An antibody Fv against a Pseudomonas winged helix-turn-helix domain

The binder covered a surface formed by the two ends of its target, a domain from a Pseudomonas winged helix-turn-helix protein. Helical segments from each end offered exposed hydrophobic side chains bordered by charges, and beside them lay a short, largely polar C-terminal tail. All structures and binding effects described here came from calculation rather than experiment.

Target sequence: MPVPTYDQFIEPILRFLAAHPEGAIAGEAHEAAAVTLGLSEAQRQETISSGQATYKSRSGWAHDRVRSMNPTF

Starting antibody Fv: VH: QVQLQQPGAELVKPGTSMKLSCKASGYTFTSNNMHWVKQRPGQGLEWIGMISLGSGATKYNENFKSKATLTVDKSSSTAYMQFSSLTSEDSAVYYCVRPADLLSLLYGQFDYWGQGTTLTVSS VL: DIVLTQSPASLAVSLGQRATISCRASESDPFGEFNGLHWYQQKPGQPPKLLIFRASKLQSGIPVRFSGSGSRTDFTLTINPVEADDVATYYCHQYFGNPPTFGSGTKLEIK

Co-folded model of the target and the binder:
Amino acid sequence: MPVPTYDQFIEPILRFLAAHPEGAIAGEAHEAAAVTLGLSEAQRQETISSGQATYKSRSGWAHDRVRSMNPTF
Amino acid sequence: QVQLQQPGAELVKPGTSMKLSCKASGYTFTSNNMHWVKQRPGQGLEWIGMISLGSGATKYNENFKSKATLTVDKSSSTAYMQFSSLTSEDSAVYYCVRPADLLSLLYGQFDYWGQGTTLTVSS
Amino acid sequence: DIVLTQSPASLAVSLGQRATISCRASESDPFGEFNGLHWYQQKPGQPPKLLIFRASKLQSGIPVRFSGSGSRTDFTLTINPVEADDVATYYCHQYFGNPPTFGSGTKLEIK
């Protein structure tokens, strides 16, 4: 099973941020999204060419998109 | 039941300032935004900006940044848009607009619209 | 600003026929496949009403004869079959660029 696409991380990220109005560390939001999407250990170990975990890269893009569209996050 | 109440019409003279109101009822979550949209007669729709109903944080269309100021009074569930120095170009219908849920907020789906305030700036 | 070019500006369609309205964006979403493109119906003296959201999803309470399609820069609203109640102006709306913008509108009439 491939790592979920960037757009599939958007809703889990959004829901996490909405539940944490006090602010959240980026890693916590990305990990919460991985849990919500049910990522396997193999999916978590997949990397992009830079060596970054693919799921962290994609959830980071989703996080940036959510913040750019919504001033409350 | 979500409702956005706006005054129906306002008539004002050029050069004055004025504050339009939008009273929300049926408000469902603190992270939601209120958007404002302008429509001139026979013209399209223009997005003015948005304000977080929870934090008061704002984002403006650059074309309106010197014209409009968005505020919210949480105790009365009322959003406001204040104009600086009105001109005839400000004559339009002004809508307040609210997303229905978190996904609507994210994707900018404008689910709930007020009936609009018709602002006439005339000497 | 992202310009949404709607075509045609107006159209007249016989009852029971298909109406097709095009919306072309001058830019696509820089973050990929984020479909923040919506369609609204507006009748005289009323606010716009959401019909289709995220390019193709039907809003609750809207008849299935309304449909949307497209991605990236090219989007279409289809009304099939057209009914008398559909006389209105239709707007596309993008939220994937900053600022959000609306198309110039398409007026639908019955001929």
């Amino acid at each position: 099973m491939p790592v979920p696409t960037y757009d599939q991380f958007i809703e889990p990220i959004l829901r996490f941020l909405a539940a944490h109005p006090e602010g959240a560390i980026a890693g916590e939001a990305h990990e919460a999204a991985a849990v919500t999407l049910g990522l396997s250990e193999a999916q978590r170990q997949e990397t992009i060419s830079s060596g970054q975990a693919t799921y962290k890269s994609r959830s980071g893009w989703a996080h940036d998109r959510v913040r750019s569209m919504n001033p409350t996050f | 039941q979500v409702q956005l109440q706006q005054p129906g019409a306002e008539l004002v003279k050029p050069g004055t300032s004025m504050k339009l109101s939008c009273k929300a009822s049926g408000y469902t979550f603190t992270s939601n935004n209120m958007h404002w949209v302008k429509q001139r007669p026979g013209q399209g729709l223009e997005w003015i900006g948005m304000i977080s109903l929870g934090s008061g944080a704002t984002k403006y269309n650059e074309n309106f940044k010197s014209k409009a100021t968005l505020t919210v009074d949480k105790s009365s569930s009322t959003a406001y848009m204040q104009f600086s120095s009105l001109t005839s170009e400000d004559s339009a219908v002004y809508y307040c607009v609210r997303p229905a849920d978190l996904l609507s907020l994210l994707y900018g789906q404008f689910d709930y619209w007020g009936q609009g305030t018709t602002l006439t700036v005339s000497s | 600003d992202i310009v949404l070019t709607q075509s045609p500006a107006s159209l007249a369609v016989s009852l029971g026929q298909r109406a097709t309205i095009s919306c072309r964006a001058s830019e696509s979403d820089p973050f990929g496949e984020f479909n923040g493109l919506h369609w609204y119906q507006q009748k005289p003296g009323q606010p716009p009403k959401l019909l289709i959201f995220r390019a193709s999803k039907l809003q609750s309470g809207i008849p299935v004869r309304f449909s949307g399609s497209g991605s990236r820069t090219d989007f279409t609203l289809t009304i099939n079959p057209v009914e008398a109640d559909d006389v209105a102006t239709y707007y596309c709306h993008q939220y994937f660029g900053n600022p959000p913008t609306f198309g110039s509108g398409t007026k639908l009439e019955i001929k």

Residues are numbered sequentially along each chain, not by an antibody numbering scheme. In the starting model, heavy-chain CDR-H3 laid a row of leucines across target I10, E11, L14, A18, V66 and N70, while CDR-H2 met target S68, P71 and T72. Light-chain D29, F31 and F34 gathered around target R65, with D29 forming a salt bridge. Each mutant was made from and compared with the reference, the best design up to that point.

Heavy-chain L102F underperformed the starting design in silico. The leucine, in CDR-H3, had rested against target L14 and A18 on the face of a helix. The mutant could not be placed reliably, so its contacts were unknown. Phenylalanine is also hydrophobic, but its broad, rigid ring may have fitted this surface less well than a branched aliphatic chain.

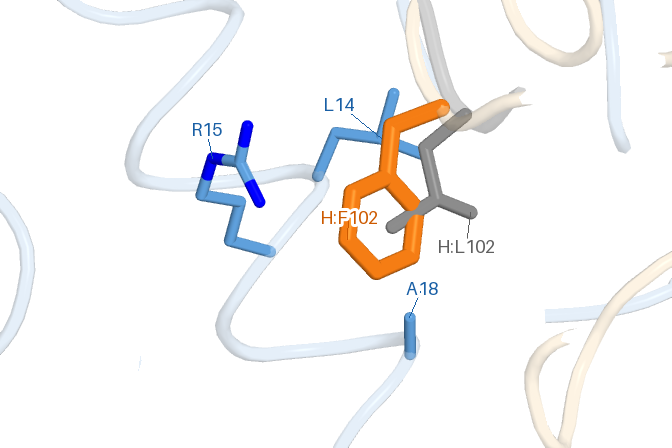
Heavy-chain L102F beside target L14, R15 and A18, with the old side chain in gray, the new one in orange and target residues in blue. These views use one predicted model apiece and draw its polar contacts as dashes; a bond that most other predictions lack is treated as absent in the text.

Heavy-chain S52A was predicted to be tolerated, with no real gain, and was not kept. Serine and alanine at this CDR-H2 position both lay against target T72, which suggested that the hydroxyl contributed little to the contact.

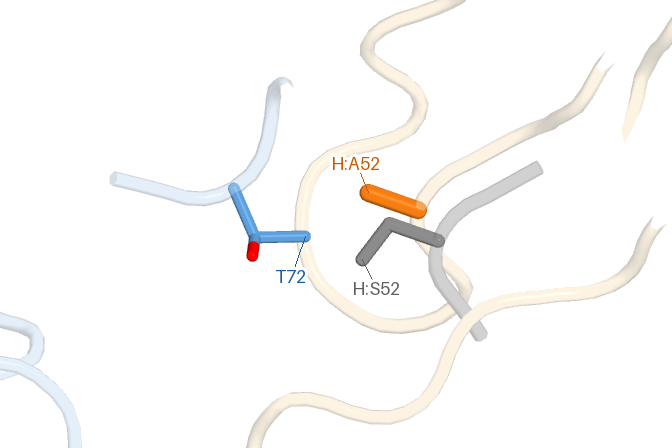
Heavy-chain S52A beside target T72.

Heavy-chain N33R came out behind in the prediction. The asparagine in CDR-H1 had only grazed target N70, P71 and T72, and the model gave no dependable position for the mutant. A long, charged arginine may have been hard to accommodate against a stretch of tail with no acidic side chain to pair with.

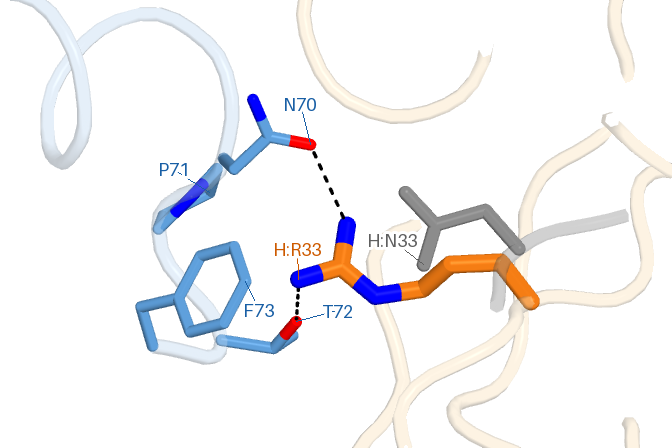
Heavy-chain N33R with target N70, P71, T72 and F73.

Heavy-chain S52L+L103I with light-chain F31G was inferior by the score. In the reference, heavy-chain S52 touched target T72 and heavy-chain L103 touched target E11, while light-chain F31 lay against target Y6 and R65 and hydrogen-bonded to Y6 through its backbone. Glycine removed that aromatic ring and loosened the loop, a plausible cost, but the binding mode was uncertain and the mutations could not be judged separately.

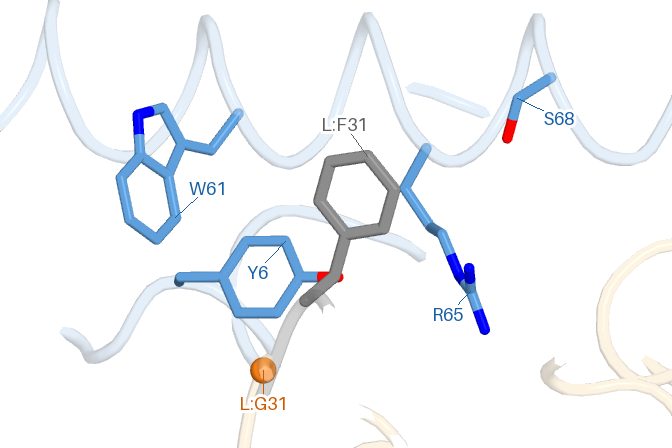
Light-chain F31G, laid onto the earlier design's pose, with target Y6, W61, R65 and S68.

Heavy-chain L103N with light-chain F31Y+F34Y was expected to hurt binding. The leucine had contacted target E11, and the two CDR-L1 phenylalanines had between them covered target Y6, I10 and R65. Each mutation introduced a polar group, which is costly to bury without a hydrogen-bond partner. With no trustworthy arrangement for the mutant, that explanation remained conjecture.

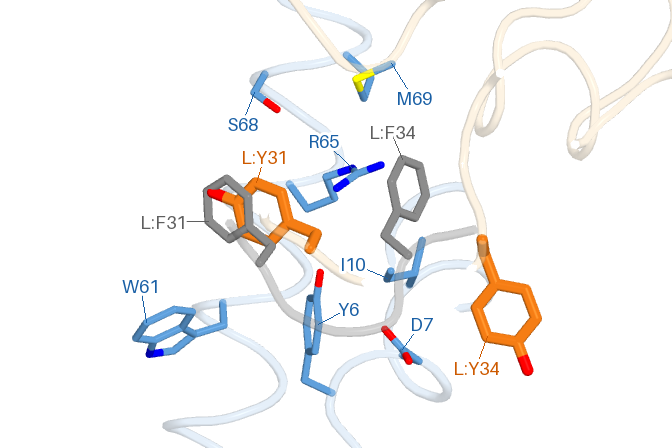
Light-chain F31Y+F34Y near target residues including Y6, I10, R65 and M69.

Heavy-chain S31I came out level with the reference in the prediction and was set aside. The CDR-H1 serine had merely brushed target A18 and T72, whereas isoleucine made proper contact with A18. The added hydrophobic contact was apparently too small to matter.

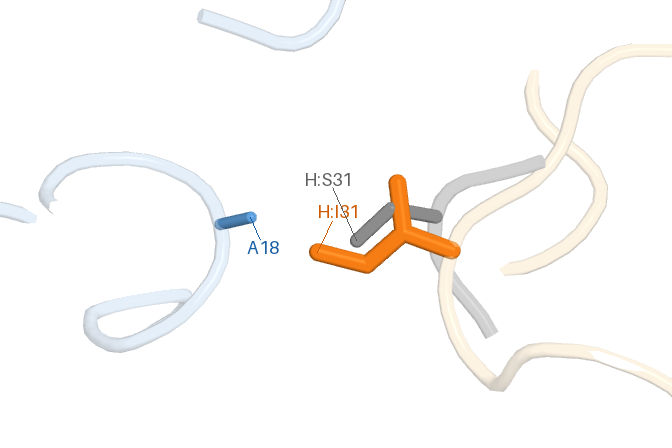
Heavy-chain S31I beside target A18.

Heavy-chain S55A+L106R with light-chain Y95G was predicted to be severely damaging. Heavy-chain S55 had hardly reached target T72, but heavy-chain L106 had sat on the hydrophobic cluster of target I10, L14 and V66, and light-chain Y95 had covered target M69. The mutant's placement was unresolved. Putting a charge into the cluster and removing the ring from the methionine were both likely liabilities, though neither was tested alone.

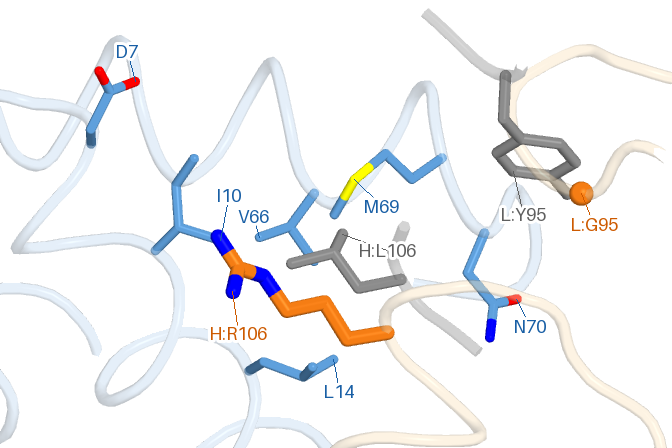
Heavy-chain L106R and light-chain Y95G near target residues including I10, L14, V66 and M69.

Heavy-chain L53P underperformed in silico. This CDR-H2 leucine had no persistent contact with the target, and the mutant yielded no reliable complex, so contacts did not explain the result. Proline restricts the backbone and lacks an amide hydrogen, and it may have distorted a loop whose other residues faced the target's tail.

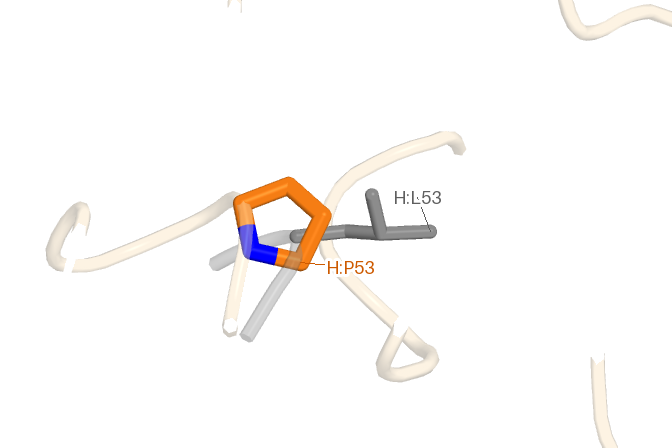
Heavy-chain L53P laid onto the earlier design's pose, with no target residue close enough to be drawn.

Light-chain Y95F was neutral by the score, leaving the starting design as the reference. Either ring at this CDR-L3 position lay against target M69, a favorable pairing of an aromatic face with a sulfur-containing chain. Light-chain F34 lost its contacts with target I10 and R65 in the mutant, without an evident net penalty. The tyrosine hydroxyl seemed dispensable in this background.

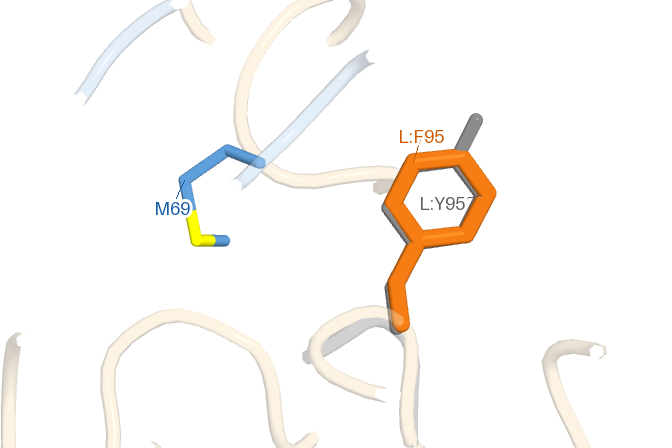
Light-chain Y95F beside target M69, with the old binder laid onto the new pose.

Heavy-chain A57K+L103M with light-chain G36S outperformed the reference in silico and replaced it. In CDR-H2, alanine had scarcely reached target P71, whereas the longer lysine lay against target T72. Methionine kept the leucine's contact with target E11, and light-chain position 36 had no lasting target contact before or after.

The neighboring residues also shifted. Heavy-chain N33 gained a hydrogen bond to target T72, and heavy-chain M50 came against that threonine as heavy-chain S52 left it. Heavy-chain S55 reached target P21. A closer fit around the tail was a reasonable reading, but the credit belonged to the mutations as a set.

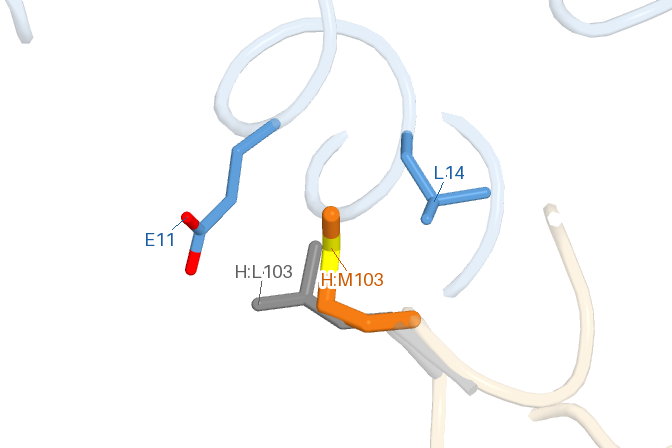
Heavy-chain L103M beside target E11 and L14.

Heavy-chain S55K+T58D+L105Y came out far behind the new reference in the prediction. S55 had touched target P21, T58 had skimmed target T72, and L105 had lain against target N70 and F73. No credible placement emerged for the mutant. New charges in CDR-H2 or a bulkier ring in CDR-H3 could each have disturbed the fit around the tail.

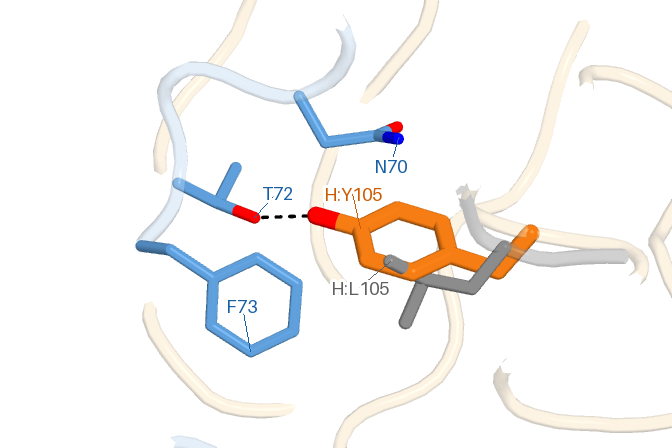
Heavy-chain L105Y with target N70, T72 and F73.

Heavy-chain S55N was predicted to be advantageous and was carried forward. Serine had simply rested against target P21, while asparagine hydrogen-bonded to the backbone at target P21 and T72. Heavy-chain S52 also regained its contact with T72. Loops often leave backbone groups free to accept a partner, and the longer amide side chain appeared to have the reach to link two separate target loops.

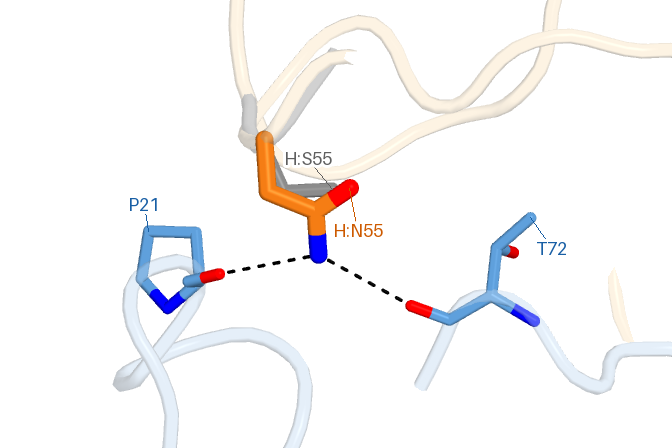
Heavy-chain S55N with target P21 and T72.

Heavy-chain L102Y with light-chain F31D+F96Y was markedly inferior by the score. Tyrosine at heavy-chain 102 kept the leucine's contacts with target L14, R15 and A18. Aspartate at light-chain 31 formed a salt bridge with target R65 but gave up the phenylalanine's contact with target Y6. At light-chain 96, a faint contact with target M69 disappeared.

Elsewhere, heavy-chain L106 and light-chain F34 gained contact with target M69, but heavy-chain M50 and L105 left target N70, and light-chain E33 lost a hydrogen bond to target Y6. The new salt bridge did not rescue this combination, perhaps because light-chain D29 had supplied an acidic partner for R65 from the start. No single mutation could be blamed.

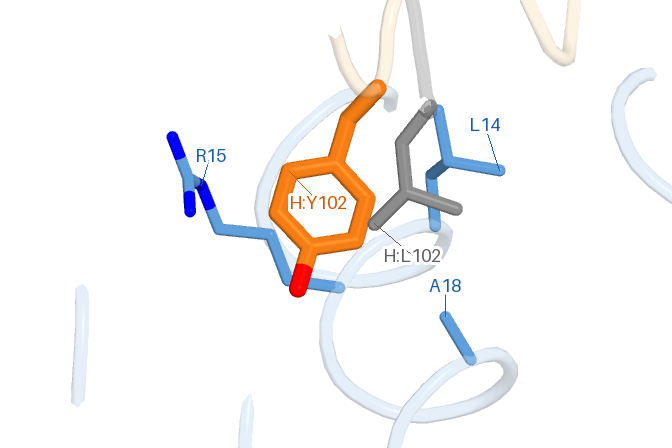
Heavy-chain L102Y against target L14, R15 and A18.

Light-chain N98I was expected to help binding, and the mutant became the reference. The CDR-L3 asparagine had hydrogen-bonded to the backbone of target S68 and touched target M69. Isoleucine gave up the bond but spanned target M69 and P71, while light-chain P100 lost contact with M69. Covering these nonpolar side chains was apparently worth more than a hydrogen bond that water could replace.

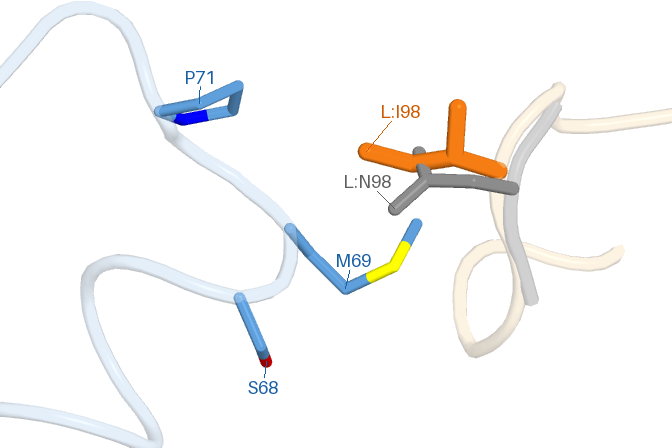
Light-chain N98I with target S68, M69 and P71.

Heavy-chain K57G was predicted to be damaging. Lysine had lain against target T72, which glycine could only graze, and light-chain Y95 lost a hydrogen bond to target N70. The lysine had shown no salt bridge, so its value probably lay in its long side chain covering the threonine, although glycine may also have made CDR-H2 too flexible.

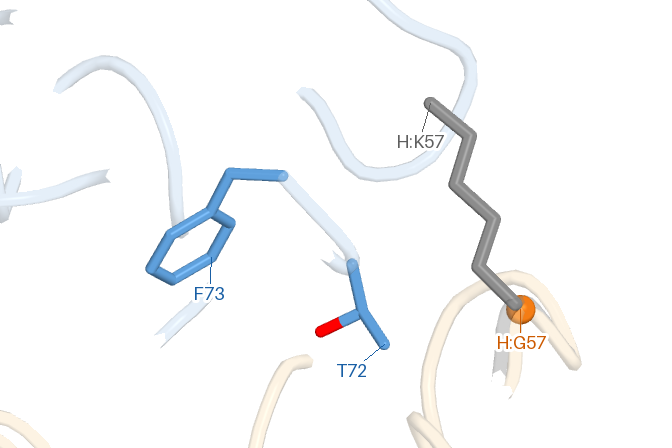
Heavy-chain K57G near target T72 and F73.

Heavy-chain N33Y underperformed by a wide margin in silico. In this reference, the asparagine hydrogen-bonded to target N70 and T72. Tyrosine exchanged those bonds for contact with target F73, while heavy-chain S52 left target T72 and light-chain Y95 lost its bond to target N70. Taken with the earlier arginine mutant, this suggested a site suited to a compact polar side chain, where extra bulk disrupted the fit of the tail.

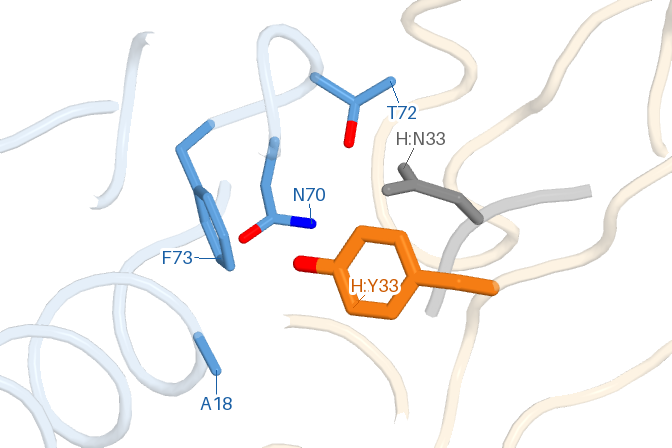
Heavy-chain N33Y with target A18, N70, T72 and F73.

Light-chain F31T came out behind in the prediction. Threonine retained the phenylalanine's contact with target R65 and added a hydrogen bond to it. However, light-chain E33 came close to the like-charged target D7, heavy-chain N55 no longer rested on target P21, and light-chain Y95 lost its bond to target N70. The broad ring may have covered the arginine and positioned CDR-L1 better than a small polar group could, in keeping with the poorer showing of every mutant that replaced it.

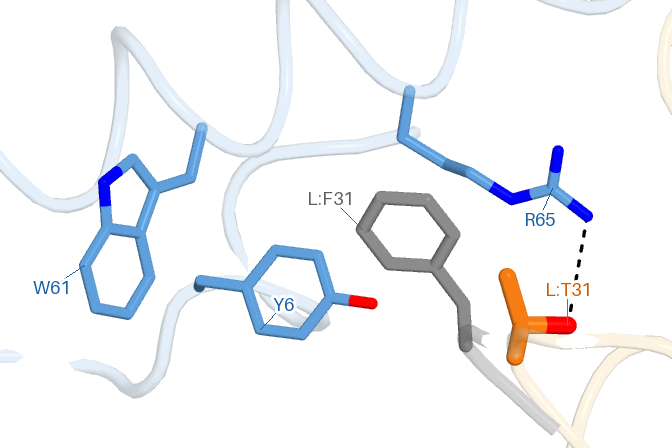
Light-chain F31T with target Y6, W61 and R65.

The best design overall carried heavy-chain S55N+A57K+L103M and light-chain G36S+N98I. It was far superior to the starting design by the score, and its modelled interface was of moderate confidence.

Final antibody Fv: VH: QVQLQQPGAELVKPGTSMKLSCKASGYTFTSNNMHWVKQRPGQGLEWIGMISLGNGKTKYNENFKSKATLTVDKSSSTAYMQFSSLTSEDSAVYYCVRPADLMSLLYGQFDYWGQGTTLTVSS VL: DIVLTQSPASLAVSLGQRATISCRASESDPFGEFNSLHWYQQKPGQPPKLLIFRASKLQSGIPVRFSGSGSRTDFTLTINPVEADDVATYYCHQYFGIPPTFGSGTKLEIK

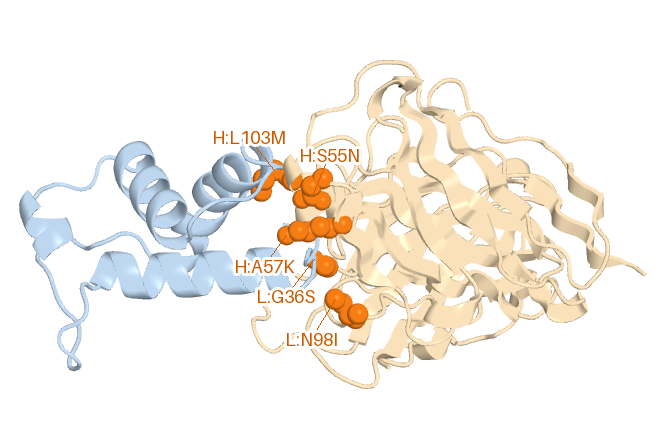
The final complex, with the target in pale blue, the binder in pale orange and side chains that differ from the start as orange spheres.

On the target's helices, the predictions favored aliphatic side chains: heavy-chain L102 over target L14, R15 and A18, heavy-chain M103 against target E11, and heavy-chain L106 on target I10 and V66. Target R65 was best served by the acid of light-chain D29 together with the rings of light-chain F31 and F34. Target M69 suited an aromatic residue at light-chain 95 and a branched hydrophobic one at light-chain 98, which also reached target P71.

Along the target's loops, the predictions favored compact amides, with heavy-chain N33 bonding to target N70 and T72 and heavy-chain N55 to the backbone of target P21 and T72, supported by the long side chain of heavy-chain K57. They disfavored bulk at heavy-chain 33, an aromatic ring at heavy-chain 102, proline at heavy-chain 53, glycine at heavy-chain 57 and a small polar residue at light-chain 31. On the weaker evidence of a combined mutant, they also argued against a charge at heavy-chain 106, over the target's hydrophobic cluster.